Scientist: The target is a BetI family transcriptional regulator from Actinoplanes. The site is a mostly helical surface, rich in charged residues, with an adjoining loop.

The target sequence is: MTTSPTPPRRRDAARTRQLLLDVARRRFATAGYAETTVRHIADEAGVNVALISRYFVNKEGLFEAALKAGFAELRATAGDVTPGEVPETIAHQVIGQSTGAGPSNSLLLILRSSGDERADQIRLRFLHLFAEKLAKAALLQGGDPDILRAQILLSTAIGLTLMRAAHLEPLASASAEDLIAPIREIVEVLIKKNHS

The starting antibody Fv is: VH: QVELVQSGAEVKKPGESLKISCKGSGYTFTDHYIGWVRQAPGKGLEWMGIIDPDDSDTRYSPSFQGQVTISADKSISTAYLQWSSLKASDTAMYYCARGLGPSLPYNFDYWGQGTLVTVSS VL: DIALTQPASVSGSPGQSITISCTGTSSDVGRYNSFSWYQQHPGKAPKLMIYEVSKRPSGVSNRFSGSKSGNTASLTISGLQAEDEADYYCSSSDFPKFINVFGGGTKLTVL

Predicted structure:
Amino acid sequence: MTTSPTPPRRRDAARTRQLLLDVARRRFATAGYAETTVRHIADEAGVNVALISRYFVNKEGLFEAALKAGFAELRATAGDVTPGEVPETIAHQVIGQSTGAGPSNSLLLILRSSGDERADQIRLRFLHLFAEKLAKAALLQGGDPDILRAQILLSTAIGLTLMRAAHLEPLASASAEDLIAPIREIVEVLIKKNHS
Amino acid sequence: QVELVQSGAEVKKPGESLKISCKGSGYTFTDHYIGWVRQAPGKGLEWMGIIDPDDSDTRYSPSFQGQVTISADKSISTAYLQWSSLKASDTAMYYCARGLGPSLPYNFDYWGQGTLVTVSS
Amino acid sequence: DIALTQPASVSGSPGQSITISCTGTSSDVGRYNSFSWYQQHPGKAPKLMIYEVSKRPSGVSNRFSGSKSGNTASLTISGLQAEDEADYYCSSSDFPKFINVFGGGTKLTVL
């Protein structure tokens, strides 16, 4: 005869869910989806593995939540960005996501091939959704939505972050102020339909 | 148990404003998009738009852009559909529906019971 | 612009298999595996039967299956039963334009 764990109180439940999510983000980013189990995550968090089923349904659901949190983190560093602030936001994100010993966990989650088809499909859906949100921001700058151009801009920001994290000089030492003007030129080319 | 409960039926006159609601329960409200779907009497389903309640990012069908406002209040797990000036052609059943998961915004796994809006003089 | 074309009606006898088609006007429809199917009985809210072309939500009978070929999605109902009589809607999205659409619907009559 087995018993279910006692459900946590509401405040405790939110804290436990967040702890599981924080552990999952790091483990998926550093060890990869295929090498990480829900038991690994529960053990590190110091909680019963059954709580993962309660909060996230399964490993895929936990991975979806981890990706959503990673994209939300990237968007939160952008803040409430006006269209004219897009180059500054990108410059600050490039610096913030490449500081220290390599790419951030959020970036690793987004880019890392998992070796698992289901996880790769989930990641691709989130990349599409993130590009859609970026394309909407481009519309606020007076341009028509163009998801391909938004995907190119996203790829540029990611590439800058990766090359900076690889210590490519002079990019790795550039300040946000150094990056803003060149990034603005790129942004204006990609979304300046109204300038032609 | 996932549930979407909509506000009750409305009878309005042309030109009046209206805001109808959709309250979600039994799940983490901010993990799922909320969509709005219209069905005129005897007609098919029409996608009106969606909202991500986490950040209020909203997308509209071209047919409804500028005609309605979709919004959400995540503190009370509620989404809204709003008209500033109703027309007789707004007479329809209006459904809210939840996206299947954070990465599947257009696949609606749970639906509200519908709100019948009747606009007549 | 994306549009989804469905036949206005189909019919079948109890125990038969029937197939409802849904054809999109854009190659993007077929590329993203975004097809979904909804069942609607009169006076009721729609119910999701199939998503991502062929996946069934929990609680949906395995008599319902989905597939696609190119820009055409198909819903197949095997072992047709009286309660399958309903309207069926396909749905898909147009990612370049950030919109979702429904097909016009197909009335299934069980003879």

HC and LC mark the binder's heavy and light chains, and residues without either label are the target's. Numbering is sequential along each chain.

Colleague: All the structures and outcomes here come from computed predictions, and none is a laboratory measurement.

Scientist: What happens with HC R59S + LC I99R?

Colleague: That candidate is predicted to bind more tightly and becomes the running best. In CDR-H2, HC R59 forms a salt bridge with E132 but sits close to the positive K136. Serine gives up the bridge and hydrogen-bonds to K136, which may relieve repulsion. LC position 99, in CDR-L3, has no consistent contact before or after, though its share in the result can't be separated.

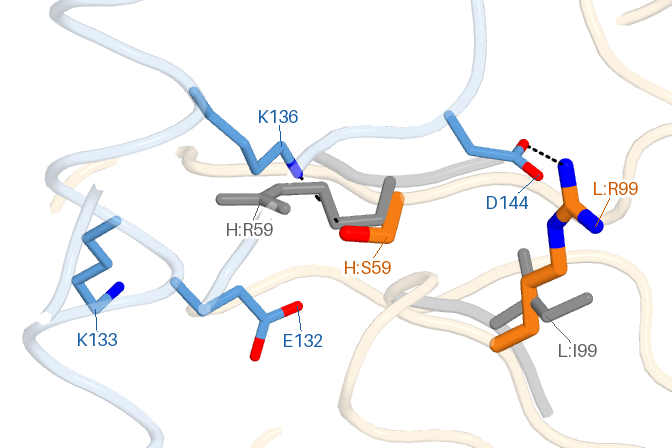
HC R59S + LC I99R with E132, K133, K136 and D144, showing old side chains in gray, new ones in orange and target residues in blue. Only one of the repeated predictions is pictured each time, with dashes for its possible hydrogen bonds; the text follows the consensus of the predictions, so the two can differ.

Scientist: And HC S103I + LC R99I?

Colleague: It is a poorer predicted binder, so neither substitution stays. HC S103, in CDR-H3, hydrogen-bonds to E64 and R125. Isoleucine rests against E64, F126 and L129 but has no hydroxyl for those bonds. That loss may matter, as may the removal of the LC arginine.

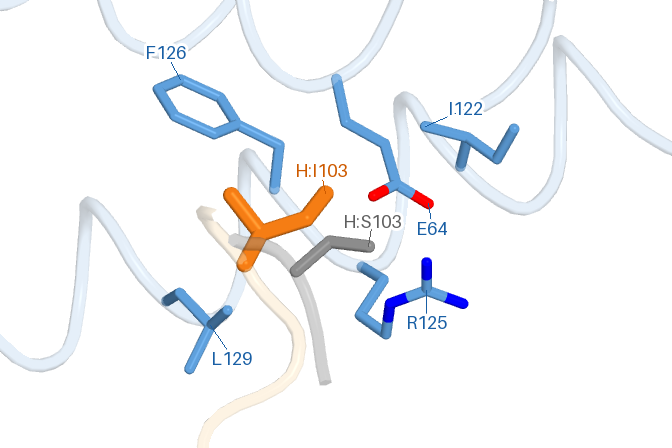
HC S103I with the target's E64, R125, F126 and L129.

Scientist: How about HC T58W + LC R99H?

Colleague: Predicted binding is about the same, and the running best stands. HC position 58 bonds to K136 through its backbone, which tryptophan also does. LC histidine, like the arginine, finds no lasting partner. Nearby, HC D57 gains packing against K133, while HC S59 loses its bond to K136.

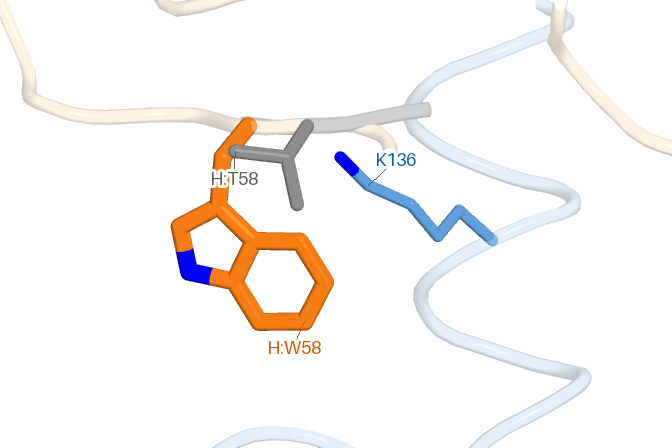
HC T58W with the target's K136.

Scientist: What does HC T58D + HC P102W + HC S103W do?

Colleague: It is predicted to bind far more weakly and is dropped. HC P102 and HC S103 normally fit against F126 and its neighbours, and two tryptophans may be too bulky there. The candidate can't be placed reliably on the target, so no new contacts support that guess or clarify the aspartate's role.

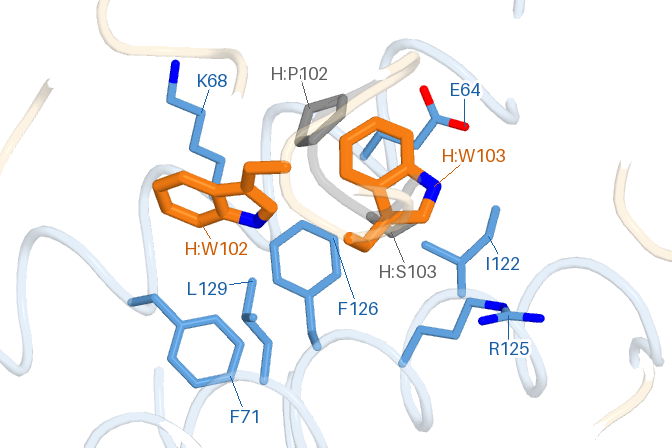
HC P102W + HC S103W with the target's E64, K68, R125 and F126.

Scientist: What about HC Y106W + LC S54N + LC F95L?

Colleague: This is a better predicted binder, and all three carry forward. In CDR-L3, LC F95 only grazes E132, whereas leucine lies against H128 and makes a backbone hydrogen bond to it. LC F98 also gains contact with L129. Neither HC W106 nor LC N54 holds a contact, so the leucine is the likeliest contributor, though it isn't tested alone.

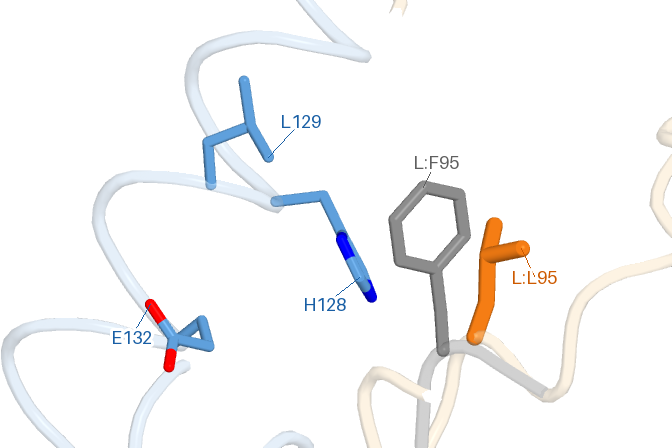
LC F95L with the target's H128, L129 and E132.

Scientist: And HC D52F + LC P96L?

Colleague: Predicted binding hardly changes, and neither is kept. HC position 52 trades a salt bridge with K133 for packing against K68. LC position 96 goes from brushing P145 and I147 to a hydrogen bond between its backbone and that of I147. The gains and the loss may cancel.

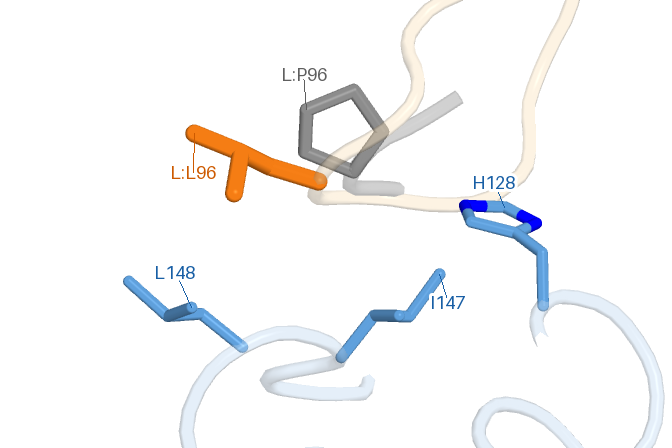
LC P96L with the target's H128, I147 and L148.

Scientist: What comes of HC S59R + LC L95F + LC R99I?

Colleague: The result is a far poorer predicted binder, so the running best stays. HC R59 regains its bridge to E132 but again puts positive charge beside K136. LC F95 touches H128 without the backbone bond. LC R99, which in the running best now forms a salt bridge with D144, loses it as isoleucine. Any of these could contribute.

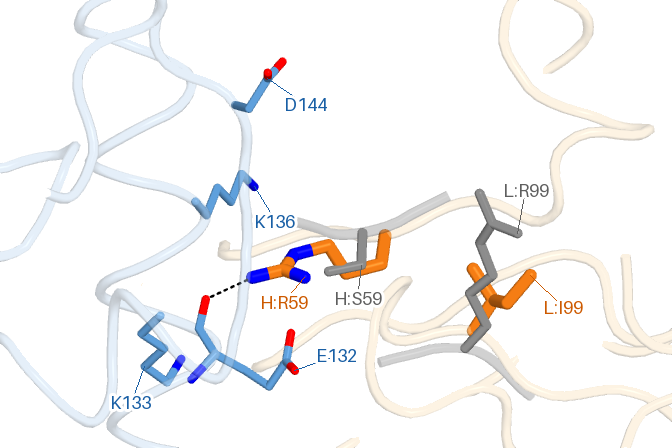
HC S59R + LC R99I with the target's E132, K133, K136 and D144.

Scientist: What about HC D55N alone?

Colleague: It is predicted to bind far more weakly and is discarded. HC D55, in CDR-H2, forms salt bridges with R75 and K133. Asparagine is similar in size but neutral, and scarcely reaches R75. The HC D52 bridge to K133 and the HC S59 bond to K136 also disappear, suggesting that this charge helps seat the whole loop.

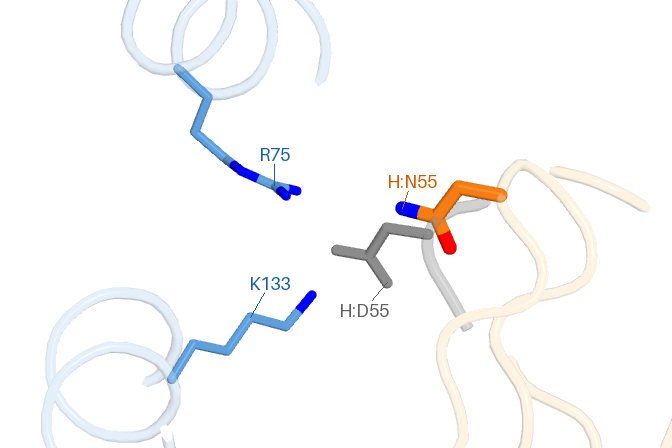
HC D55N with the target's R75 and K133.

Scientist: How does HC Y33F + HC G101T fare?

Colleague: The pair is predicted to bind more tightly, giving a new running best. In CDR-H1, tyrosine only skims L129 and K133, while phenylalanine settles against the nonpolar L129. In CDR-H3, threonine adds a hydrogen bond to E64 where glycine has no stable contact. Either gain may outweigh the backbone bond that HC S103 loses with R125.

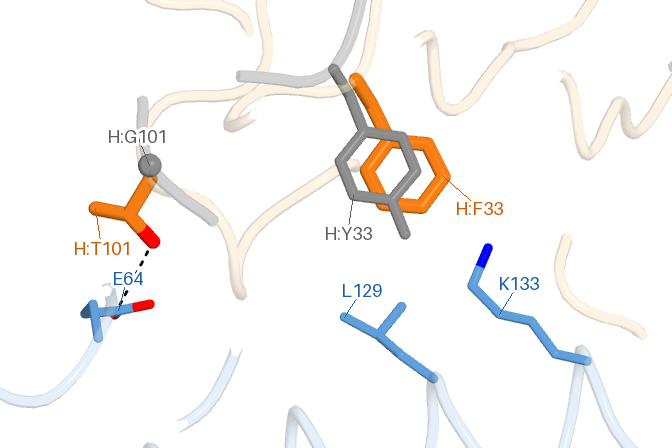
HC Y33F + HC G101T with the target's E64, L129 and K133.

Scientist: And HC P102I + LC F98R?

Colleague: That makes a far poorer predicted binder, and it is set aside. Isoleucine keeps proline's contacts with E64 and F126, adding K68 and a backbone bond to E64. LC F98 lies across H128, L129 and E132, whereas arginine keeps only E132, with a salt bridge. The binder also shifts on the target. Lost aromatic packing is a plausible cause, but the substitutions aren't separated.

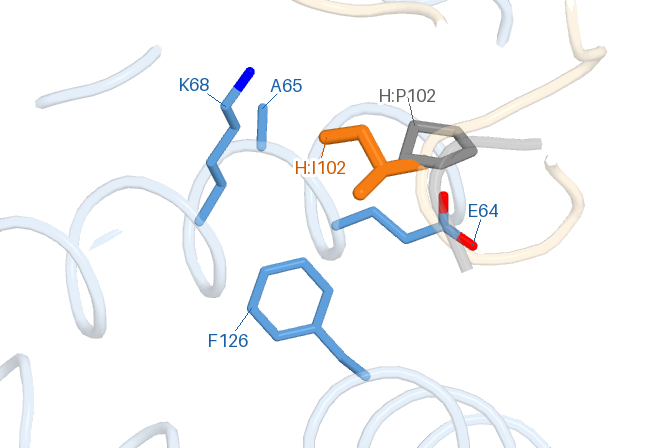
HC P102I with the target's E64, A65, K68 and F126.

Scientist: What happens with HC P102G + LC L95F?

Colleague: It is predicted to bind far more weakly, so both are dropped. No trustworthy arrangement of the complex emerges. Glycine removes the ring that meets E64 and F126 and may loosen CDR-H3, while phenylalanine may disturb the bond to H128, but both ideas are inference.

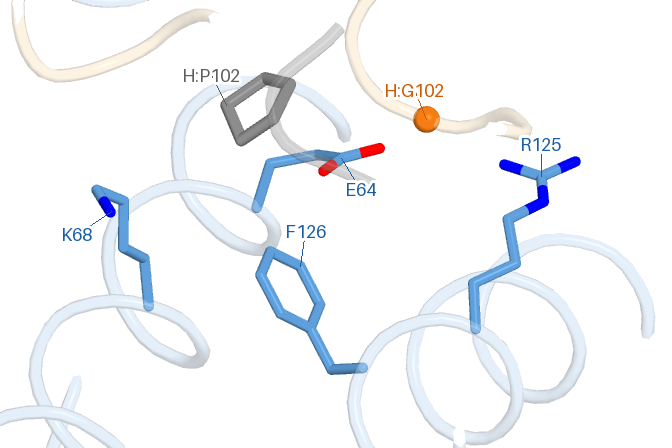
HC P102G, overlaid on the earlier design's pose, with the target's E64, K68, R125 and F126.

Scientist: What about HC L104D?

Colleague: It is a better predicted binder and becomes the running best. Leucine at this CDR-H3 position leans on R125, while aspartate hardly meets it. HC P105 gains packing against L129, and LC K55 no longer sits near the like-charged R125, though HC S59 loses its K136 bond and HC S103 its R125 packing. A negative charge may suit the area, but the contacts don't clearly explain the gain.

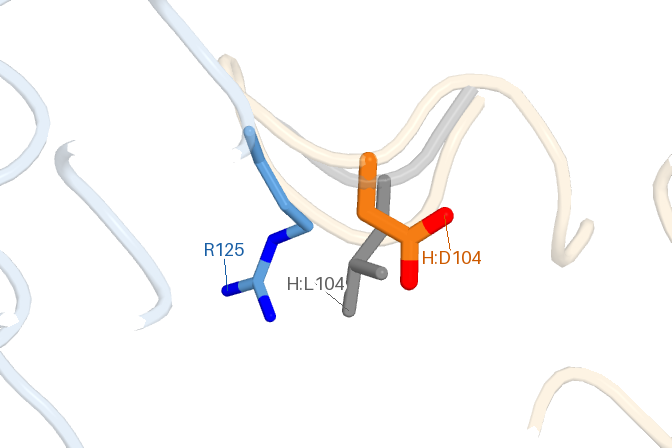
HC L104D with the target's R125.

Scientist: And HC P102I + HC S103L?

Colleague: Predicted binding is roughly level, so the running best is unchanged. Leucine gives up serine's hydrogen bonds but nestles against E64, L67, K68 and F126. Isoleucine contacts E64, A65 and K68, with a backbone bond to E64, and HC D54 gains a bridge to R75. These additions may make up for the lost bonds.

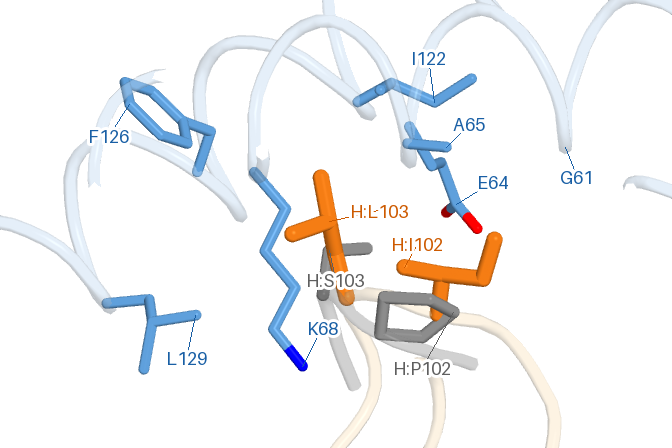
HC P102I + HC S103L with the target's E64, A65, K68 and F126.

Scientist: How about LC L95F + LC R99I?

Colleague: That candidate is predicted to bind far more weakly and isn't kept. Phenylalanine loses the backbone bond and most contact with H128, and isoleucine loses the D144 bridge. LC P96 and LC F98 also let go of I147, so CDR-L3 seems to depend on one or both of the replaced residues. A new bridge from HC D104 to R125 doesn't compensate.

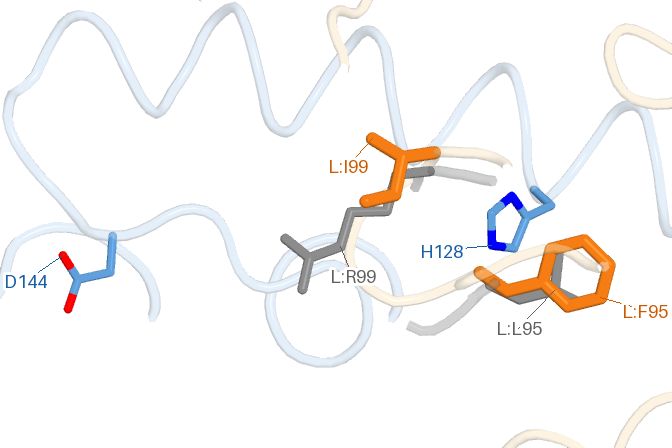
LC L95F + LC R99I with the target's H128 and D144.

Scientist: Which design is best overall?

Colleague: The one carrying HC Y33F + HC R59S + HC G101T + HC L104D + HC Y106W + LC S54N + LC F95L + LC I99R. It is a far better predicted binder than the start, with a confidently modelled interface.

Its sequence is: VH: QVELVQSGAEVKKPGESLKISCKGSGYTFTDHFIGWVRQAPGKGLEWMGIIDPDDSDTSYSPSFQGQVTISADKSISTAYLQWSSLKASDTAMYYCARGLTPSDPWNFDYWGQGTLVTVSS VL: DIALTQPASVSGSPGQSITISCTGTSSDVGRYNSFSWYQQHPGKAPKLMIYEVNKRPSGVSNRFSGSKSGNTASLTISGLQAEDEADYYCSSSDLPKFRNVFGGGTKLTVL

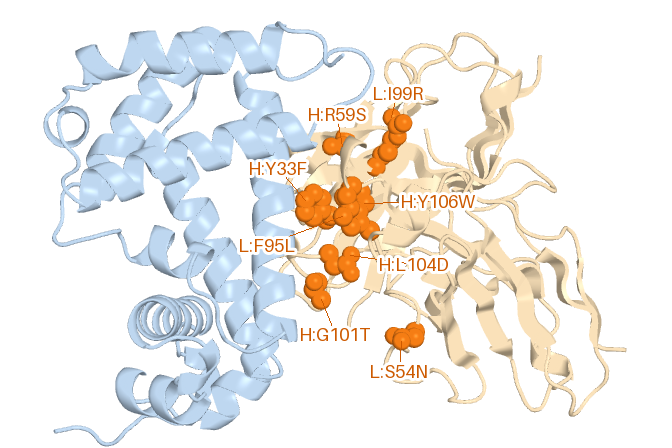
The final complex, with the target pale blue, the binder pale orange and side chains that differ from the start as orange spheres.

Scientist: So what does this target want from a binder?

Colleague: The predictions favor an acidic CDR-H2, with HC D52, HC D55 and HC D57 facing the basic patch of R75, K133 and K136. The evidence is clearest for HC D55. In CDR-H3 they favor small hydroxyl side chains at HC 101 and 103 for bonding to E64, proline at HC 102 against F126, and aspartate over leucine at HC 104. Isoleucine and leucine together at HC 102 and 103 do about as well.

Around H128 and L129, they favor nonpolar packing from HC F33, LC L95 and LC F98, with the positive LC K97 and LC R99 beside D144. Most of these preferences rest on modelled contacts or combined substitutions.

They disfavor neutralizing HC D55, as well as combinations that put tryptophans at HC 102 and 103, glycine at HC 102 or arginine at LC 98, or that restore LC F95 and LC I99 together.